# Tuning a minibinder against a universal stress protein

The target was a universal stress protein family protein from Micromonosporaceae, possibly a single domain of it.

Target sequence: MTRDVTGPAVPVGPVLLGVHGTAAEEALRYAFAEADHRGVELIAVLTGAVPREDSVRQCDLVQRWAEKYPEVPVTTTVRRGLDPAVVIAAASHGCGLLVVQHPADPAAAAVVDALAHRAHCPLVVAGDTTVSSAAAV

Starting binder, 65 residues: NRELRRLLQRLFYRFVRPLLRRILDRVSDDDPDTDIEITFSFRYTEDGGGPRADMKVTYFIRRRQ

In silico complex, binder last:
């Protein structure tokens, strides 16, 4: 629930990065740049049915980007054992933006489709060669 | 800020990453029902001694039966 008493306005709150697979470079770049631009913190939620070593790799990748933006406060959560869409959508409460990676396979596409329906804040799908086409604007 | 970047590198690689691996090693990749949550964050403080960063880590592991 928003407490904004003005009319329709830019959502306030952290930038949420949702990672549900192994590829996230475009989403990381977008999320960190946006959090820096807005002057807000970044919340990274790393999910999915990936091997444990891939969870560590996801944390390493987030750390590398955090080092590029050391003044952006970052909270990182590794979550395993639950549906990625449920975890990420729940985390979107109180956030100003949700950023996810453009899906490369049908399973990832299903997660993004579920988030387009379930997210509690605007969604950006960070992509390779085109502007995000699935963003809930 | 180069000093803050170095503090973040030190905290992550010396403390967070080893702890993360230790927690994750307590569960099998073949156990999809074990609920794991590991959260870590860094808090920044400015004082006369230069930039300081503190770290907070919380976690739980719950096995579903």
């Amino acid at each position: 629930m928003t407490r904004d008493v003005t009319g329709p306005a830019v959502p306030v709150g952290p930038v949420l990065l949702g990672v549900h697979g192994t590829a996230a470079e475009e989403a990381l770049r977008y999320a960190f740049a946006e959090a820096d631009h807005r002057g807000v913190e970044l919340i990274a939620v790393l999910t999915g049915a990936v091997p444990r070593e891939d969870s560590v790799r996801q944390c390493d990748l987030v750390q590398r980007w955090a080092e590029k933006y050391p003044e952006v406060p970052v909270t990182t959560t590794v979550r395993r054992g639950l549906d990625p869409a449920v975890v990420i959508a729940a985390a979107s409460h109180g956030c100003g933006l949700l950023v996810v990676q453009h899906p490369a396979d049908p399973a990832a596409a299903a997660v993004v489709d579920a988030l387009a329906h379930r997210a509690h804040c605007p969604l950006v799908v960070a992509g390779d060669t085109t502007v995000s086409s699935a963003a809930a604007v | 800020n180069r000093e803050l970047r170095r503090l973040l590198q030190r905290l992550f690689y010396r403390f967070v990453r080893p702890l993360l691996r230790r927690i994750l090693d307590r569960v099998s990749d073949d156990d999809p029902d074990t609920d794991i949550e590991i959260t870590f964050s860094f808090r920044y403080t400015e004082d006369g001694g230069g930039p300081r960063a503190d770290m907070k880590v919380t976690y739980f592991i719950r096995r579903r039966q």

The site comprised a target helix running from about Arg52 to Glu67, a neighbouring strand from Val74 to Arg80, and the adjoining loops. The binder laid its helix against the target's helix and paired its first strand with the target's strand. All structures and binding effects here were computed, not measured, and may be mistaken.

## 1. F12W+R17D

In the binder's helix, Phe12 rested on the target's Cys59, Asp60 and Gln63, while Arg17 touched Val56 and formed a salt bridge with Asp60. The modelled interface deteriorated sharply. Trp12 hydrogen-bonded to Asp60, but Asp17 put a negative charge beside that same carboxylate. Repulsion was the likely problem, although the swaps were not separated.

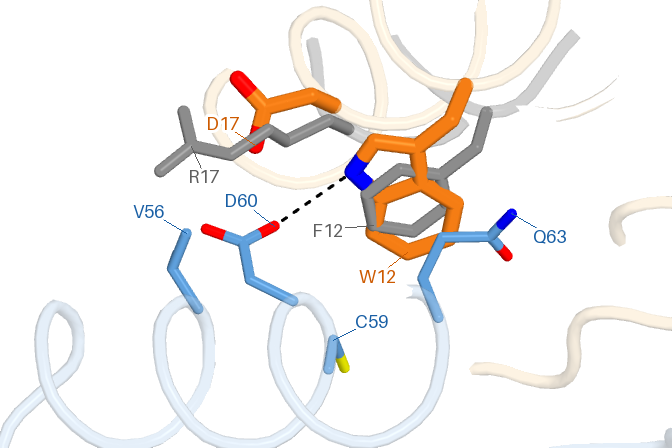
F12W+R17D near Val56, Cys59, Asp60 and Gln63, with old side chains gray, new ones orange and target residues blue. The close-ups each come from a single predicted structure, whose polar contacts are dashed; the text counts only contacts that most of the models share.

## 2. F60W+R64Y

Phe60, on the binder's second strand, grazed the target's Arg79, and Arg64, in its tail, brushed Gly81 and Leu82. The pair was predicted to be harmless but no improvement, so the incumbent stayed. Trp60 settled against Arg79 and Tyr64 found no stable partner, suggesting a tolerant periphery.

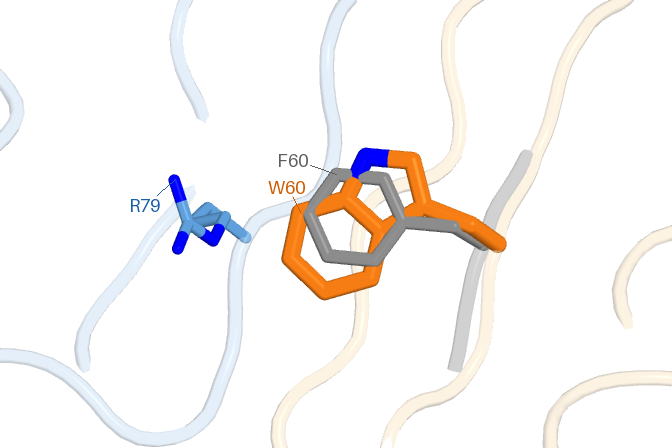
F60W beside the target's Arg79.

## 3. S41T

Ser41, on the binder's first strand, lay against the target's Thr75. Adding a methyl group was predicted to be harmful. Thr41 kept the contact and added a hydrogen bond, while binder Leu4 lost touch with Glu71. The local contacts did not explain the decline.

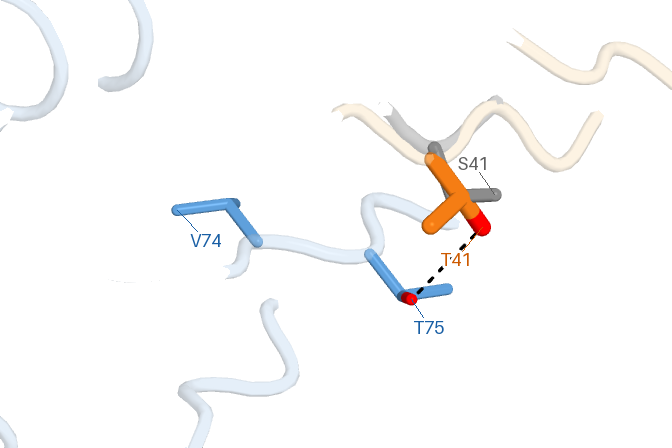
S41T with the target's Val74 and Thr75.

## 4. L20A+T39Y

The binder's helical Leu20 packed against the target's Val56 and Cys59, and its strand residue Thr39 hydrogen-bonded to Thr77. Together the swaps were predicted to be very harmful. Ala20 no longer reached the target, and Tyr39 leaned on Thr75 without the hydrogen bond. Either the uncovered hydrophobic patch or the bulky ring could have been responsible.

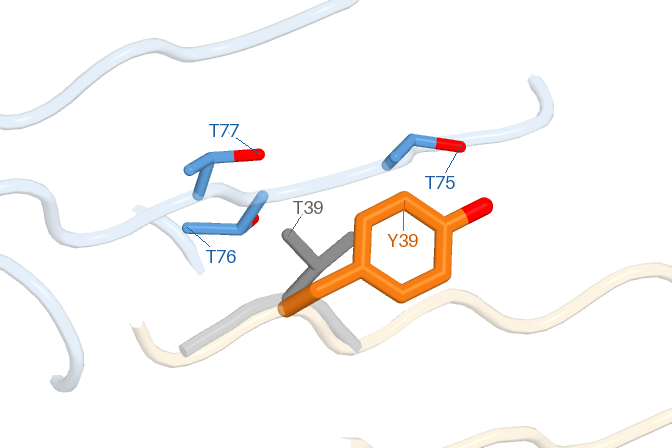
T39Y near the target's Thr75, Thr76 and Thr77.

## 5. D29E

Asp29, in the loop after the binder's helix, touched the target's Pro51, hydrogen-bonded to the Arg52 backbone and made salt bridges with Arg52 and Arg80. With the longer acid, the modelled interface deteriorated. Glu29 kept everything except the Arg80 bridge. It may have fitted less comfortably between the arginines, though that did not establish the bridge as essential.

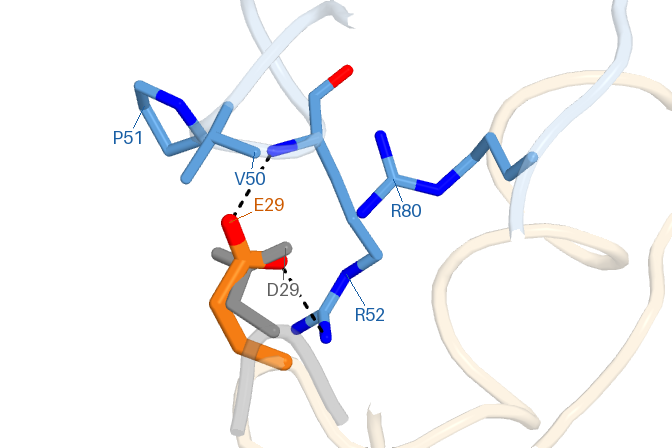
D29E among the target's Val50, Pro51, Arg52 and Arg80.

## 6. D29E+F42T

The same swap of Asp29 came with one at binder Phe42, a strand residue that only skimmed the target's Gln63 and Val74. Here the modelled interface deteriorated badly. Thr42 made a backbone hydrogen bond with Val74, but Glu29 lost both Pro51 and Arg80, and the start of the binder's helix lost contacts with Glu67, Pro70 and Glu71. Since D29E alone cost less, F42T apparently added damage, perhaps by removing support for that helix.

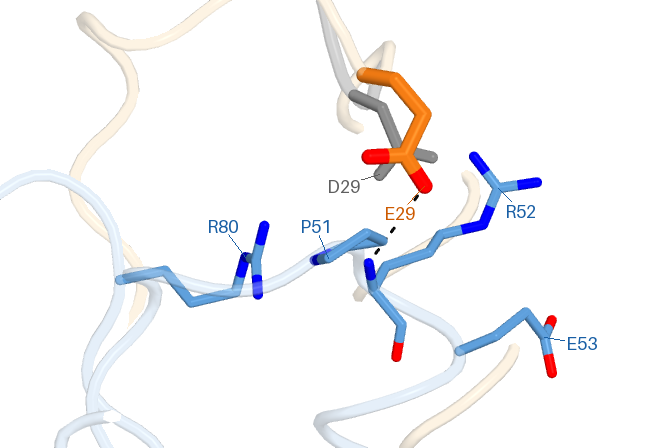
D29E with the target's Pro51, Arg52, Glu53 and Arg80.

## 7. N1Y+V27Q

The binder's Asn1 made glancing contact with the target's Pro70 and Glu71, and loop residue Val27 hydrogen-bonded through its backbone to Arg52. This combination was predicted to be severely harmful. The variant could not be placed reliably on the target, leaving no contacts from which to assign a cause.

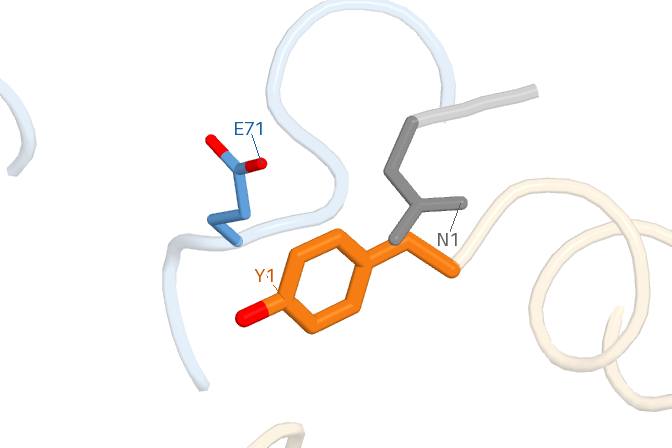
N1Y near the target's Glu71, with the variant laid onto the incumbent's pose.

## 8. L8W+E37Y

Leu8 in the binder's helix touched the target's Pro70, while Glu37 on the strand lay across Thr77 and Arg79, forming a salt bridge with the latter. A large deterioration of the modelled interface followed. Trp8 contacted Gln63 instead of Pro70, and Tyr37 kept its packing without the bridge. The large indole may have disturbed the helix's seating, but neither swap was tested alone.

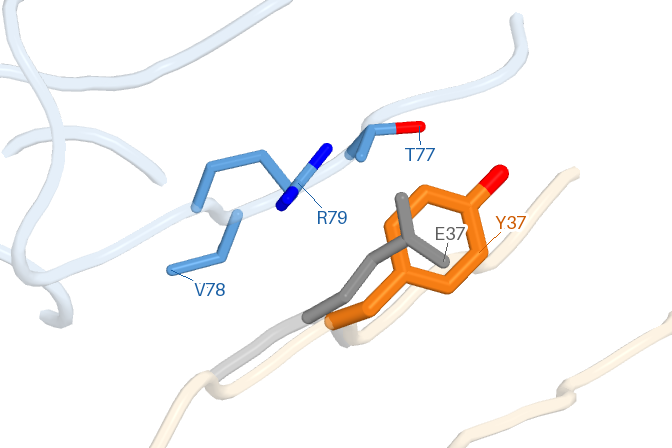
E37Y beside the target's Thr77, Val78 and Arg79.

## 9. D35E

Asp35, at the start of the binder's first strand, formed a salt bridge with the target's Arg79. Lengthening it improved the modelled interface, and this variant became the incumbent. Glu35 preserved the bridge and also packed against Leu82. The extra methylene probably provided reach and a little nonpolar contact without sacrificing charge.

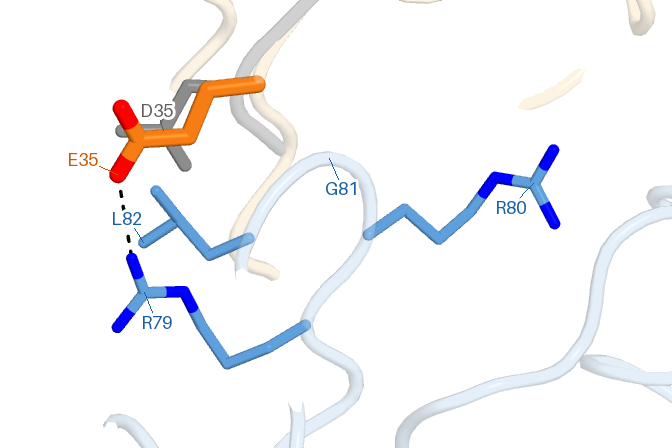
D35E with the target's Arg79, Arg80, Gly81 and Leu82.

## 10. E35D+D54S

Binder Glu35, touching the target's Arg79 and Leu82, was returned to aspartate, and Asp54, a second-strand residue with no lasting target contact, became serine. The change was predicted to be harmful, so Glu35 stayed. Asp35 held Arg79 but lost Leu82, and Ser54 remained out of contact. This agreed with round 9, although D54S might have contributed.

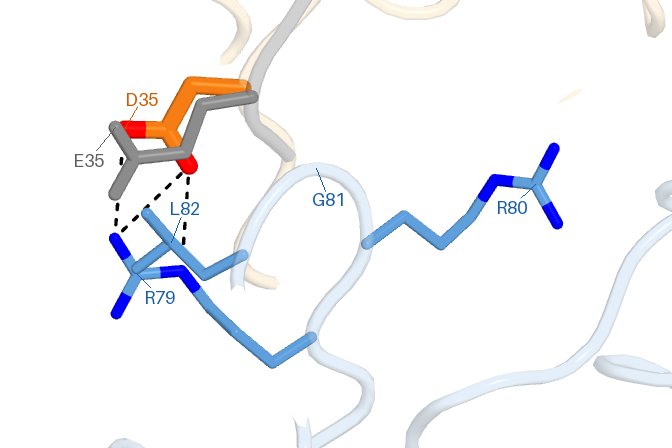
E35D with the target's Arg79, Arg80, Gly81 and Leu82.

## 11. I38K+R64W

Binder Ile38 paired backbone to backbone with the target's Val78, in the middle of the joined strands, while Arg64 grazed Leu82. The swaps were predicted to do great harm, and no trustworthy binding pose emerged. Position 64 had accepted an aromatic residue in round 2, so suspicion fell on lysine, whose charge may have disrupted hydrophobic packing around the strand.

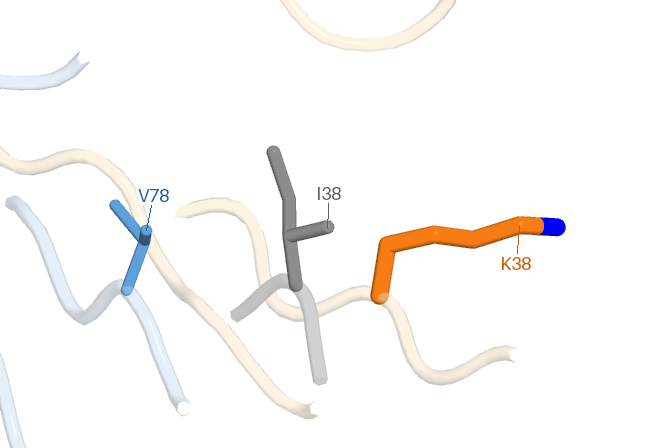
I38K near the target's Val78, with the variant laid onto the incumbent's pose.

## 12. D29R+E37R

Two binder acids had their charges reversed: Asp29, which bridged the target's Arg52 and Arg80, and Glu37, which bridged Arg79. The modelled interface held roughly level, and the incumbent was retained. Arg29 lost steady contact, and Arg37 still packed on Thr77 and Arg79 despite the like charge. New contacts from binder Arg2 and Arg5 around Pro70 may have compensated. Evidently these bridges were not indispensable in the model, so their loss alone was a poor explanation for rounds 5 and 8.

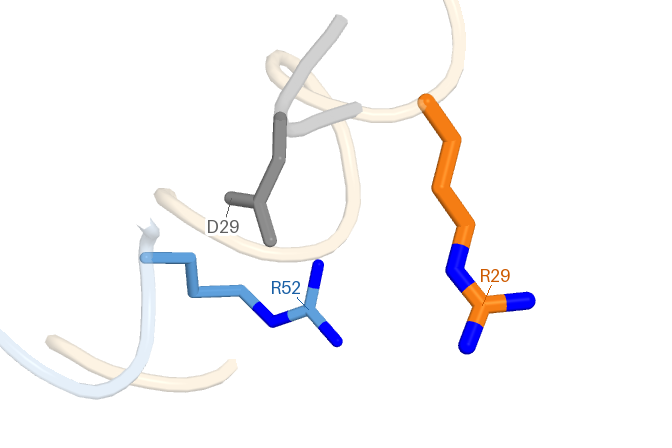
D29R near the target's Arg52, with the incumbent laid onto the variant's pose.

## 13. N1S+Y13R

Binder Asn1 sat at the fringe of the target's Pro70 and Glu71, and helical Tyr13 packed against Gln63. The modelled interface deteriorated. Ser1 was as marginal as its predecessor, whereas Arg13 made no persistent contact. Losing the aromatic face against the target's helix seemed the likelier cause.

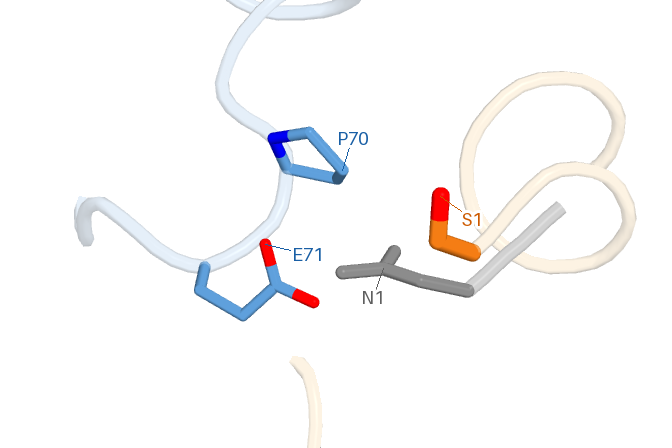
N1S near the target's Pro70 and Glu71.

## 14. N1L+L8F

The binder's lightly engaged Asn1 was replaced again, together with Leu8, which touched the target's Pro70. The prediction was strongly unfavourable. Leu1 packed on Pro70 and Glu71, but Phe8 merely brushed Gln63, and binder Leu4 lost Pro70. As in round 8, an aromatic at position 8 accompanied a large decline, hinting at a poor fit, though again with a second swap present.

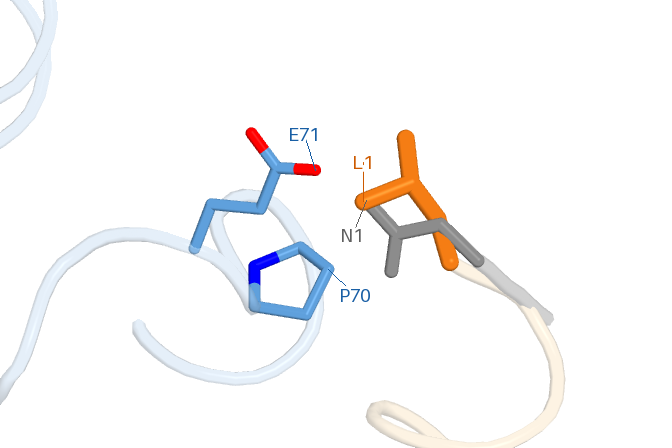
N1L beside the target's Pro70 and Glu71.

## 15. I38P

Binder Ile38, the backbone partner of the target's Val78, was changed on its own. Proline was predicted to be very harmful and gave no credible pose. It lacks an amide hydrogen and restricts the backbone, so it probably broke the strand pairing. Lysine and proline may each have destabilised this strand by different routes.

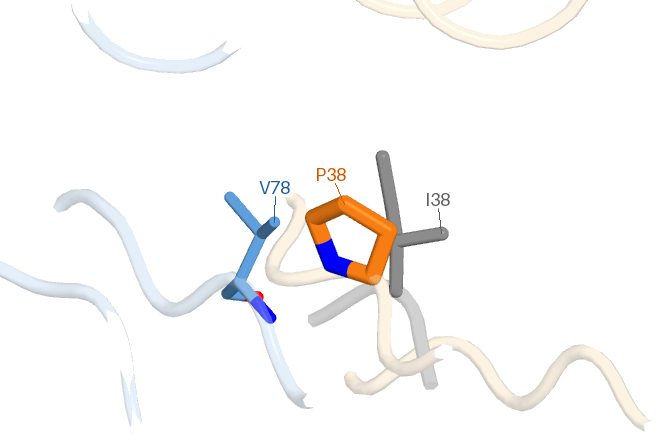
I38P near the target's Val78, with the variant laid onto the incumbent's pose.

## 16. L4V+I36Q

Leu4, early in the binder's helix, touched the target's Pro70 and Glu71. Ile36, on the strand, packed against Arg80 and paired with its backbone. The swaps were predicted to be helpful, and both were kept. Gln36 preserved both Arg80 interactions. Val4 lost steady contact and binder Leu8 left Pro70, but binder Arg2 and Arg5 now packed on that proline, with Arg2 also bridging to Glu71. A smaller residue may have let the helix reseat, or glutamine may have better suited the polar surroundings of Arg80; the credit could not be divided.

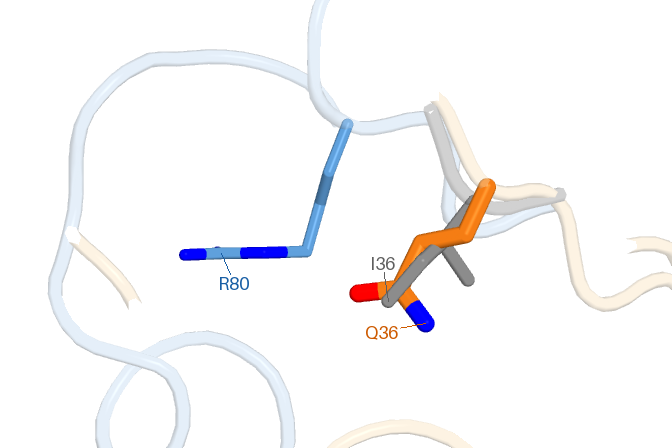
I36Q beside the target's Arg80.

## The resulting design

The best design carried L4V+D35E+I36Q. Its interface was confidently modelled and predicted to be better than the starting one.

Final sequence: NREVRRLLQRLFYRFVRPLLRRILDRVSDDDPDTEQEITFSFRYTEDGGGPRADMKVTYFIRRRQ

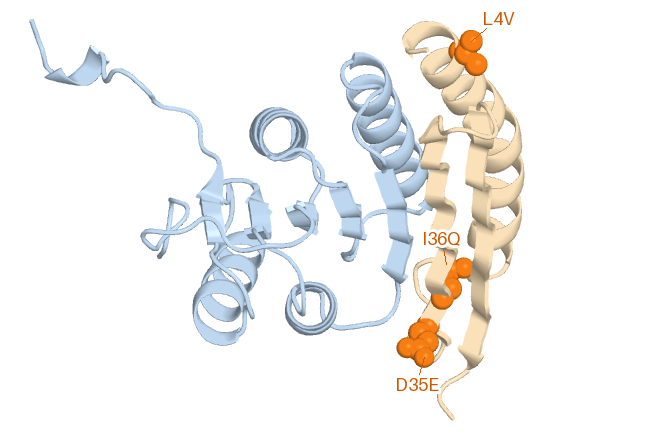
The final complex, with the target pale blue, the binder pale orange and the side chains that differ from the start as orange spheres.

## What this target wants

The predictions favoured an intact strand pairing, with binder positions 36, 38, 40 and 42 hydrogen-bonding to the target's Arg80, Val78, Thr76 and Val74. Along that strand they favoured glutamate at 35, reaching Arg79 and Leu82, along with Ile38, Thr39, Ser41 and Phe42. Glutamine suited position 36, at least alongside Val4.

On the binder's helix, the favoured pattern was hydrophobic Leu20 over the target's Val56 and Cys59, aromatic Tyr13 against Gln63, and positive Arg17 opposite Asp60. Arginines near the binder's N terminus complemented the target's Glu67 and Glu71. In the loop, aspartate was preferred to glutamate at 29, though its salt bridges appeared dispensable in one combination.

Single swaps argued against proline at 38, threonine at 41 and glutamate at 29. Paired swaps argued, less certainly, against lysine at 38, an acid at 17, arginine at 13, alanine at 20, tyrosine at 39, threonine at 42 and aromatics at 8.